Engineer: The target is a T-box domain-containing protein from Gnathostomata.

Target sequence: MKVEGLQEESGPVSPADRTSSENRVTRLLSAVEGELRAGREKGDPTERELRVTLEEAELWKKFQEITNEMIVTKNGRRMFPVLKVSVSGLDPSSMYSLLLDFVPADGCRWKFVNGEWAAAGRAEGRTEGRGHGGIYIHPDSPNFGAHWMKAAVTFNKVKLTNKINAGGQVVLNSLHRYEPQLHIVCVGSRHRLVSHVTFKETQFIAVTAYQNEEVTALKIRYNPFAKAFLDAKDRMKEVSVSRSLLTWILD

Starting minibinder: MNEFEDFSPGEILQIIELSNDFLEDKGKSPESENVKEALELVQQIAEKRGLDPDEFVEKFEKIVEALQ

Analyst: All structures and changes in binding here are predictions, not measurements.

Engineer: The first round makes I12F+N20E in the binder's helix 1. What happens?

Analyst: I12 grazes target L230, and N20 rests against target F225. Predicted binding is about the same, so the starting design stays. F12 settles against L230 and E20 keeps the F225 contact, but binder I16 loses L230. The larger ring may simply take over a contact from its neighbour.

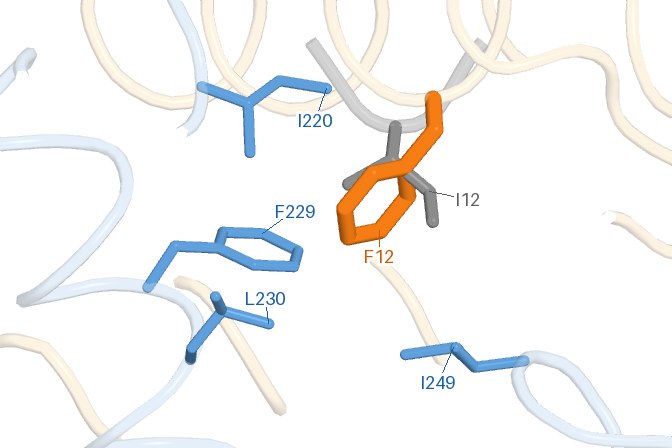
I12F near target I220, F229 and L230, with the old side chain gray, the new one orange and target residues blue. Throughout, dashed lines are the polar contacts of just the one model drawn; the description keeps to bonds found in a majority of the models.

Engineer: What about P9F+E17Y, in the same helix?

Analyst: P9 brushes target T216 and I220. E17 lies against target R77 and Y210, forming a salt bridge with the first and a hydrogen bond with the second. The pair comes out far behind in the prediction, with no reliable bound structure. Tyrosine lacks the charge to pair with R77, a plausible cause, though P9F may contribute.

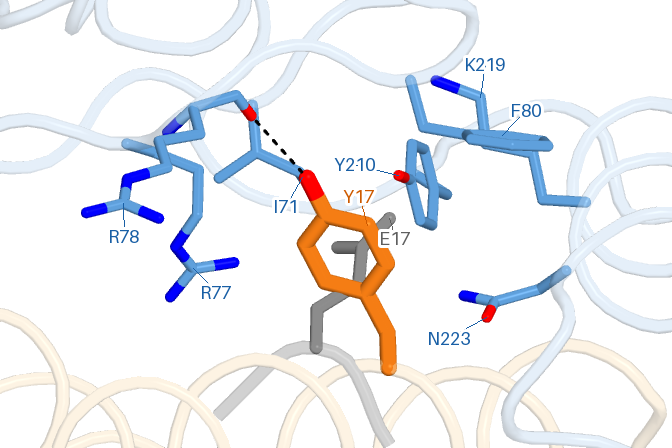
E17Y beside target R77, R78 and Y210.

Engineer: And G10M+I63F, in helices 1 and 3?

Analyst: G10 just reaches target T216, while I63 nestles against target F229, A232 and K233. These substitutions are expected to hurt. The new contacts are uncertain, but both add bulk, and either could crowd the target's helices.

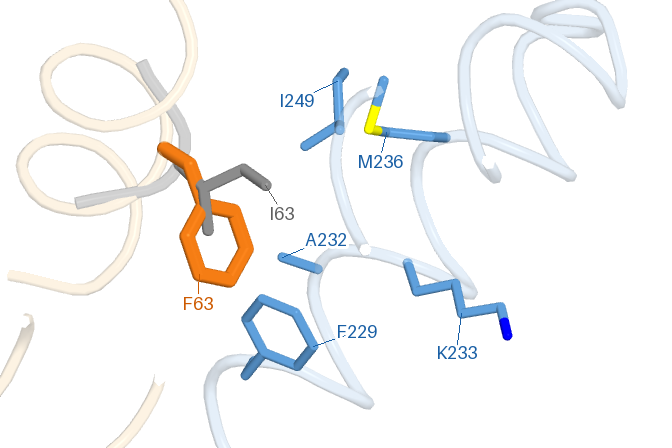
I63F among target F229, A232, K233 and M236.

Engineer: How does I15M+L41E fare?

Analyst: I15 in helix 1 leans on target F229, and L41 in helix 2 skims target R77. The variant is a poorer predicted binder, without a dependable placement. Flexible methionine may fit the ring less snugly, or a charge replacing leucine may disturb the binder's own packing.

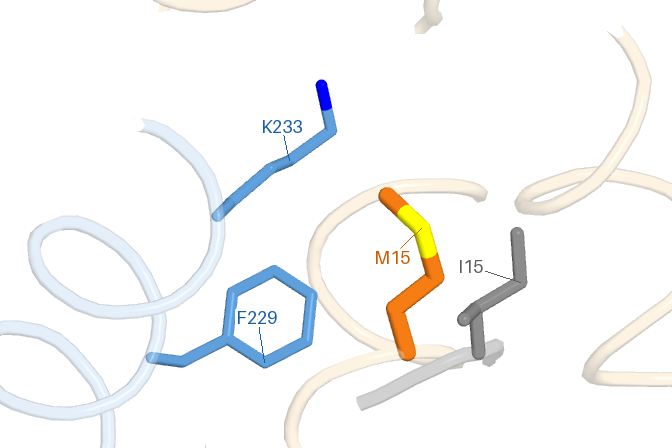
I15M next to target F229 and K233.

Engineer: What does P9Q+K62W do?

Analyst: Both positions are peripheral: P9 lightly touches target T216 and I220, as K62 in helix 3 does target M236. The pair scores below the starting design. No trustworthy pose emerges, and those faint contacts don't explain the loss.

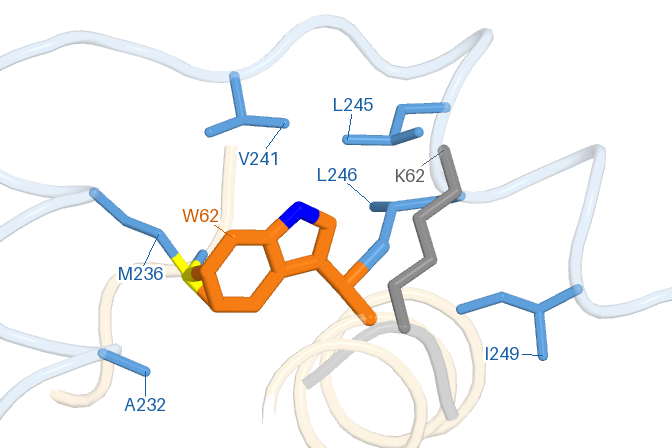
K62W near target A232, M236 and L245.

Engineer: What about M1A+E17D?

Analyst: M1, in the binder's opening loop, contacts target M236, and E17 bonds with target R77 and Y210. This is predicted to impair binding severely, and the pose is unresolved. Aspartate keeps the charge but is one carbon shorter, so reach may matter too, although the loss of methionine can't be separated out.

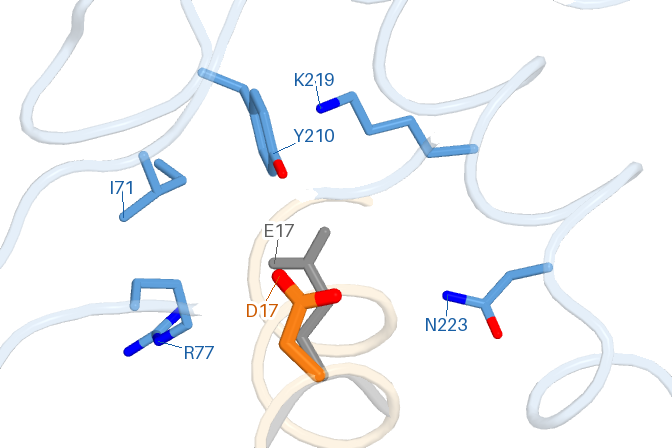
E17D beside target R77, Y210 and K219.

Engineer: And I16F+N34L?

Analyst: I16 in helix 1 sits in a hydrophobic patch made of target F225, A226, F229 and L230. N34 in helix 2 grazes the target's loop residues N75 and K159. The variant scores far below the start and can't be placed reliably. Phenylalanine is hydrophobic too, but may be too large for the space isoleucine fills; N34L could share the blame.

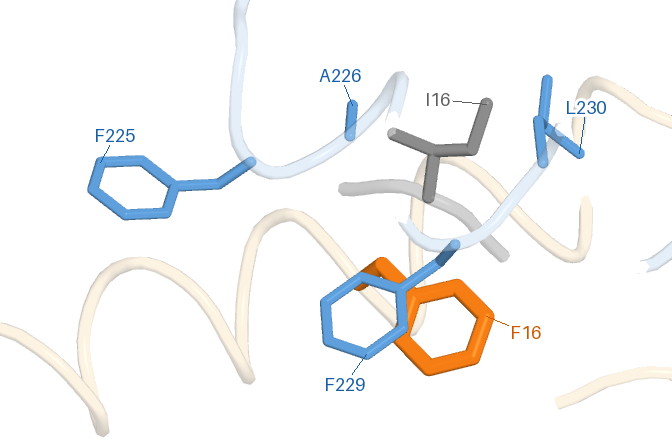
I16F among target F225, A226, F229 and L230.

Engineer: What comes of F4E+N34Y?

Analyst: F4, in the opening loop, lies along target K233, and N34 has only its faint contacts with target N75 and K159. The prediction is roughly level, so neither substitution is kept. The binder adopts a different pose, in which Y34 meets target F225 and E4 has no lasting partner. The new aromatic contact may offset what is lost.

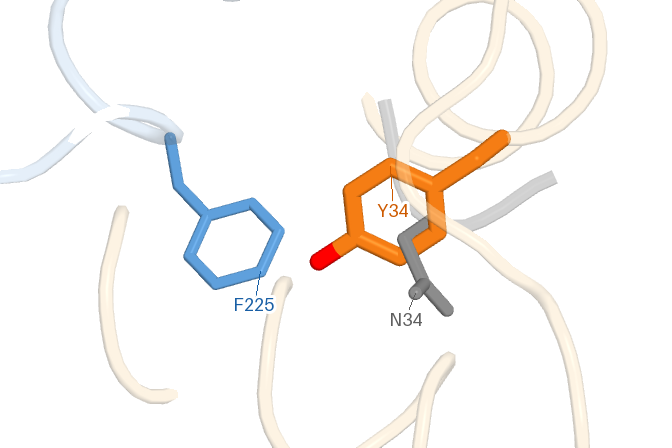
N34Y and target F225, with the old binder laid onto the new pose.

Engineer: How about L13V+D21Y in helix 1?

Analyst: L13 fits among target Y210, T216, K219 and I220, and D21 forms salt bridges with target R77 and R78. The pair comes out behind in the prediction, with its contacts uncertain. Valine may be too short to fill leucine's place, and tyrosine gives up a charge suited to that basic loop.

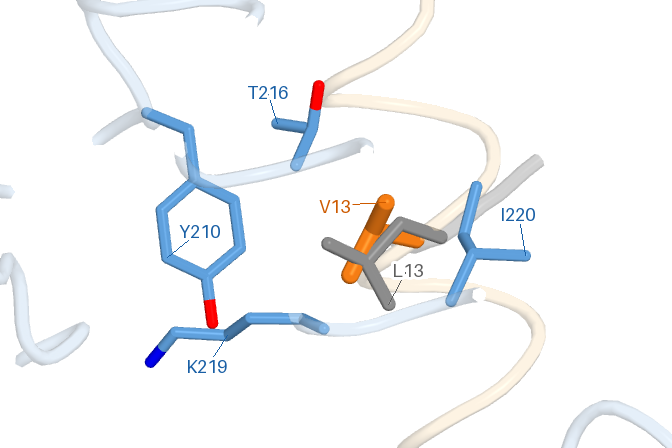
L13V among target Y210, T216, K219 and I220.

Engineer: And E17V+N34S?

Analyst: E17 holds target R77 and Y210, while N34 hardly engages target N75 and K159. This is a much poorer predicted binder, with no settled pose. Valine's side chain can form neither the salt bridge nor the hydrogen bond. Large losses now accompany tyrosine, aspartate and valine at position 17, suggesting a need for glutamate, though each had a companion substitution.

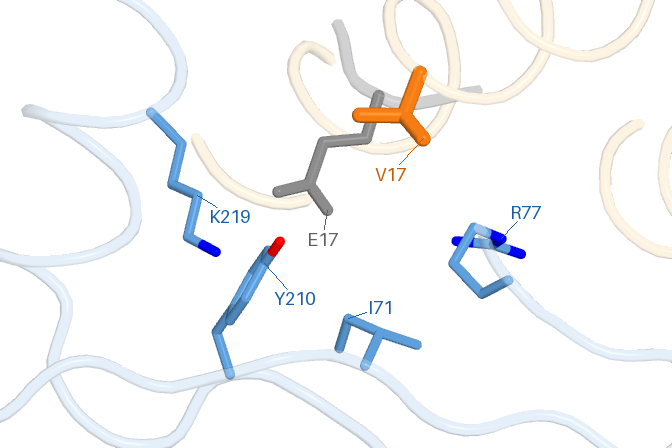
E17V beside target I71, R77 and Y210.

Engineer: What happens with I12V+S19E in helix 1?

Analyst: I12 brushes target L230, and S19 sits against the rings of target F225 and F229. The combination is expected to hurt. Its placement is unreliable, but a longer, charged side chain would probably be costly to strip of water against those rings.

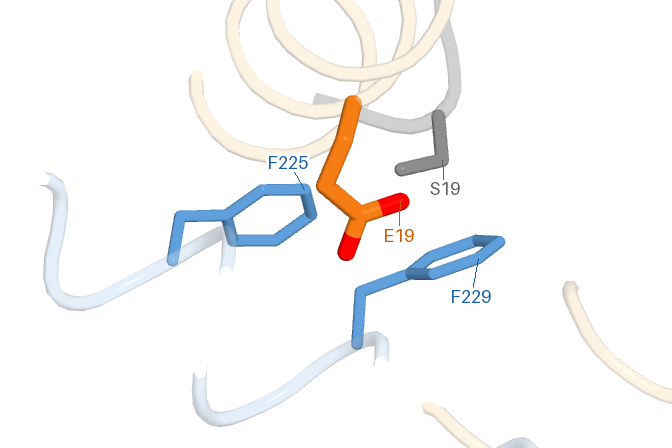
S19E by target F225 and F229, with the variant laid onto the earlier design's pose.

Engineer: And S19E+D21K?

Analyst: S19 faces those same rings, and D21 pairs with target R77 and R78. This variant comes out far behind in the prediction, again without a clear pose. The loss is larger than with I12V+S19E, which suggests that lysine adds a penalty by bringing positive charge up to the arginines.

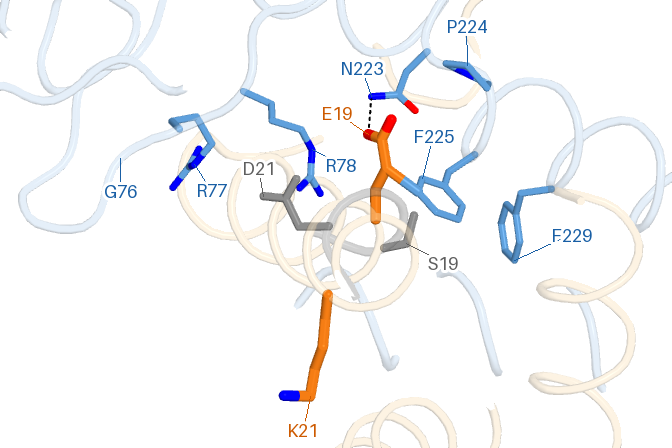
S19E+D21K near target R77, R78, F225 and F229.

Engineer: What about S19A+Q43R?

Analyst: S19 contacts target F225 and F229, whereas Q43 in helix 2 has no lasting contact with the target. The pair is predicted to improve binding greatly and becomes the best design so far. A19 keeps both rings, and R43 stays off the interface. Elsewhere, binder F4 gains target F229, and binder N34 now touches and hydrogen-bonds to target N75. Binder E37 loses its packing against N75, and the salt bridges from binder D21 to target R78 and binder E24 to target K157 disappear. Alanine probably suits the rings because it is small and has no hydroxyl or charge to bury, but Q43R may also contribute.

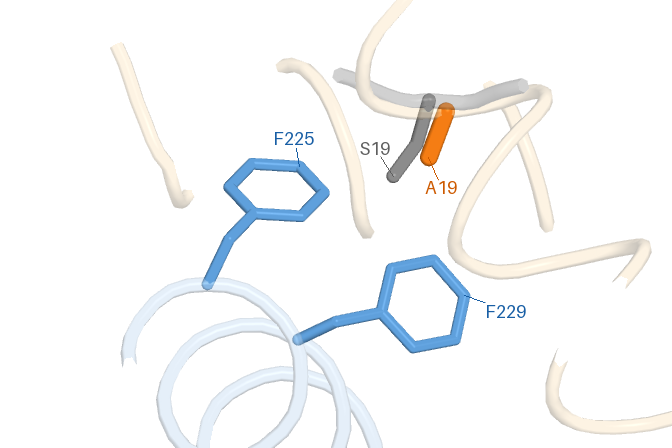
S19A against target F225 and F229.

Engineer: With S19A+Q43R carried forward, what does N20E+K59E do?

Analyst: N20 rests on target F225, and K59 in helix 3 has no regular target partner. The variant scores above the best design so far and replaces it. E20 keeps F225 and adds packing and a salt bridge with target R78, while E59 remains unengaged. There are possible costs: binder K28 approaches the like charge of target K159, and binder E5 loses a salt bridge to target K237. The R78 bridge is a plausible gain, yet I12F+N20E changed little, so the accompanying substitutions probably matter.

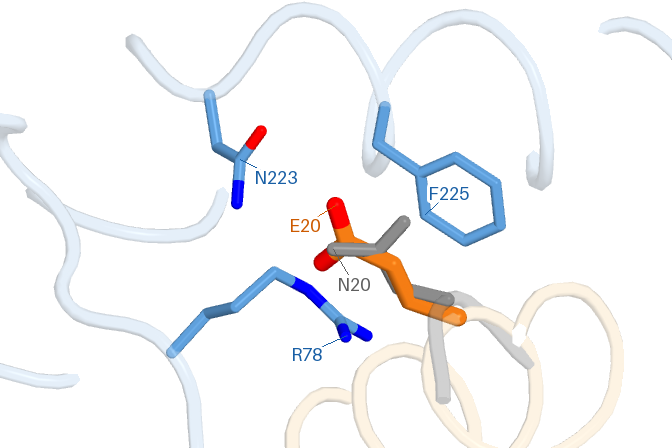
N20E beside target R78, N223 and F225.

Engineer: Keeping those as well, what about E17R+L18W in helix 1?

Analyst: E17 still bonds with target R77 and Y210, and L18 skims R77. The pair is expected to hurt badly, and no dependable structure results. Arginine would likely repel R77, consistent with the preference for glutamate here, and tryptophan may add crowding.

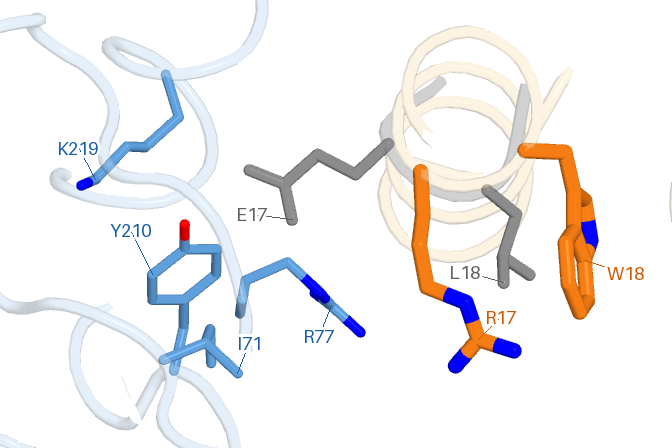
E17R+L18W near target I71, R77 and Y210.

Engineer: How does F4Y+E20K fare?

Analyst: F4 lies against target F229 and K233, while E20 touches target F225 and pairs with target R78. This scores below the best design so far. Y4 keeps the same partners, but K20 retains only F225. Binder D21 also loses its packing against target R77, and binder E24 its salt bridge to target K159, although binder K28 moves clear of that lysine. Charge reversal beside R78 seems the likelier cause.

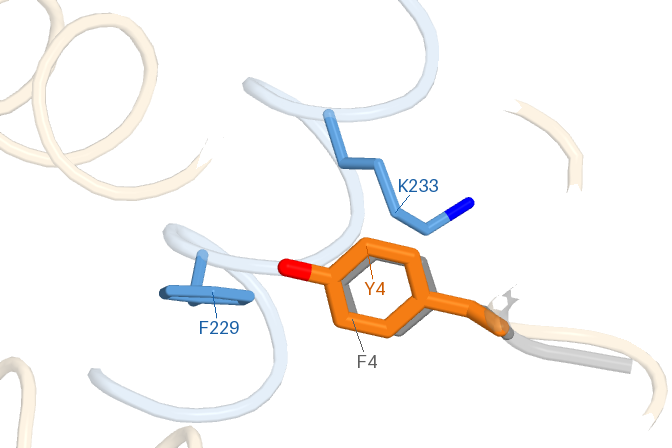
F4Y next to target F229 and K233.

Engineer: And E20D+I63M?

Analyst: E20 engages target R78 and F225, and I63 contacts target F229, A232 and K233. The result is a far poorer predicted binder. D20 keeps F225 but trades the R78 salt bridge for a backbone hydrogen bond, and M63 swaps A232 for target M236. Binder F4 gains target L230, and binder K28 leaves target K159. Aspartate may be too short for the bridge, and methionine may fit less well; their shares can't be separated.

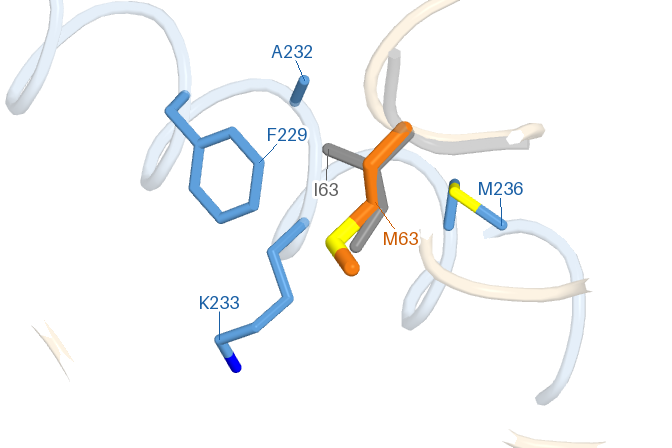
I63M among target F229, A232, K233 and M236.

Engineer: Which design is best overall?

Analyst: The one carrying S19A+N20E+Q43R+K59E. It comes out far ahead of the start in the prediction, with a confidently modelled interface.

Final sequence: MNEFEDFSPGEILQIIELAEDFLEDKGKSPESENVKEALELVRQIAEKRGLDPDEFVEEFEKIVEALQ

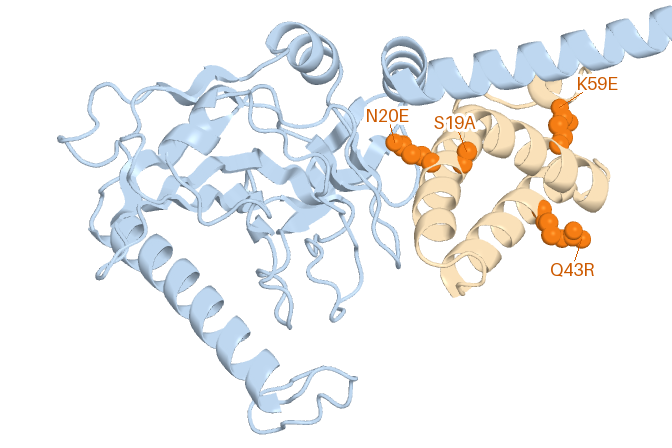
The whole final complex, with the target pale blue, the binder pale orange and side chains that differ from the start as orange spheres.

Engineer: So what does this target want from a binder?

Analyst: The predictions favor closely fitting nonpolar side chains over target F225 and F229, supplied by binder I15, I16, A19 and L23 in helix 1, F60, I63 and L67 in helix 3, and F4 in the loop. Binder L13 extends that surface to target Y210 and I220.

They also favor acids facing the target's basic loops: binder E17 and D21 for R77, E20 for R78, and E24 for R78 and K159. Glutamate's reach appears useful at binder positions 17 and 20, and E17 also hydrogen-bonds to target Y210. Binder N34 and E37 add hydrogen bonds to target N75.

Because substitutions came in pairs, single-position lessons remain inferences. On the binder, the predictions argue against replacing E17, placing positive charge at 20 or 21, putting a long acid at 19, shortening L13, or adding bulky rings at 16 or 63.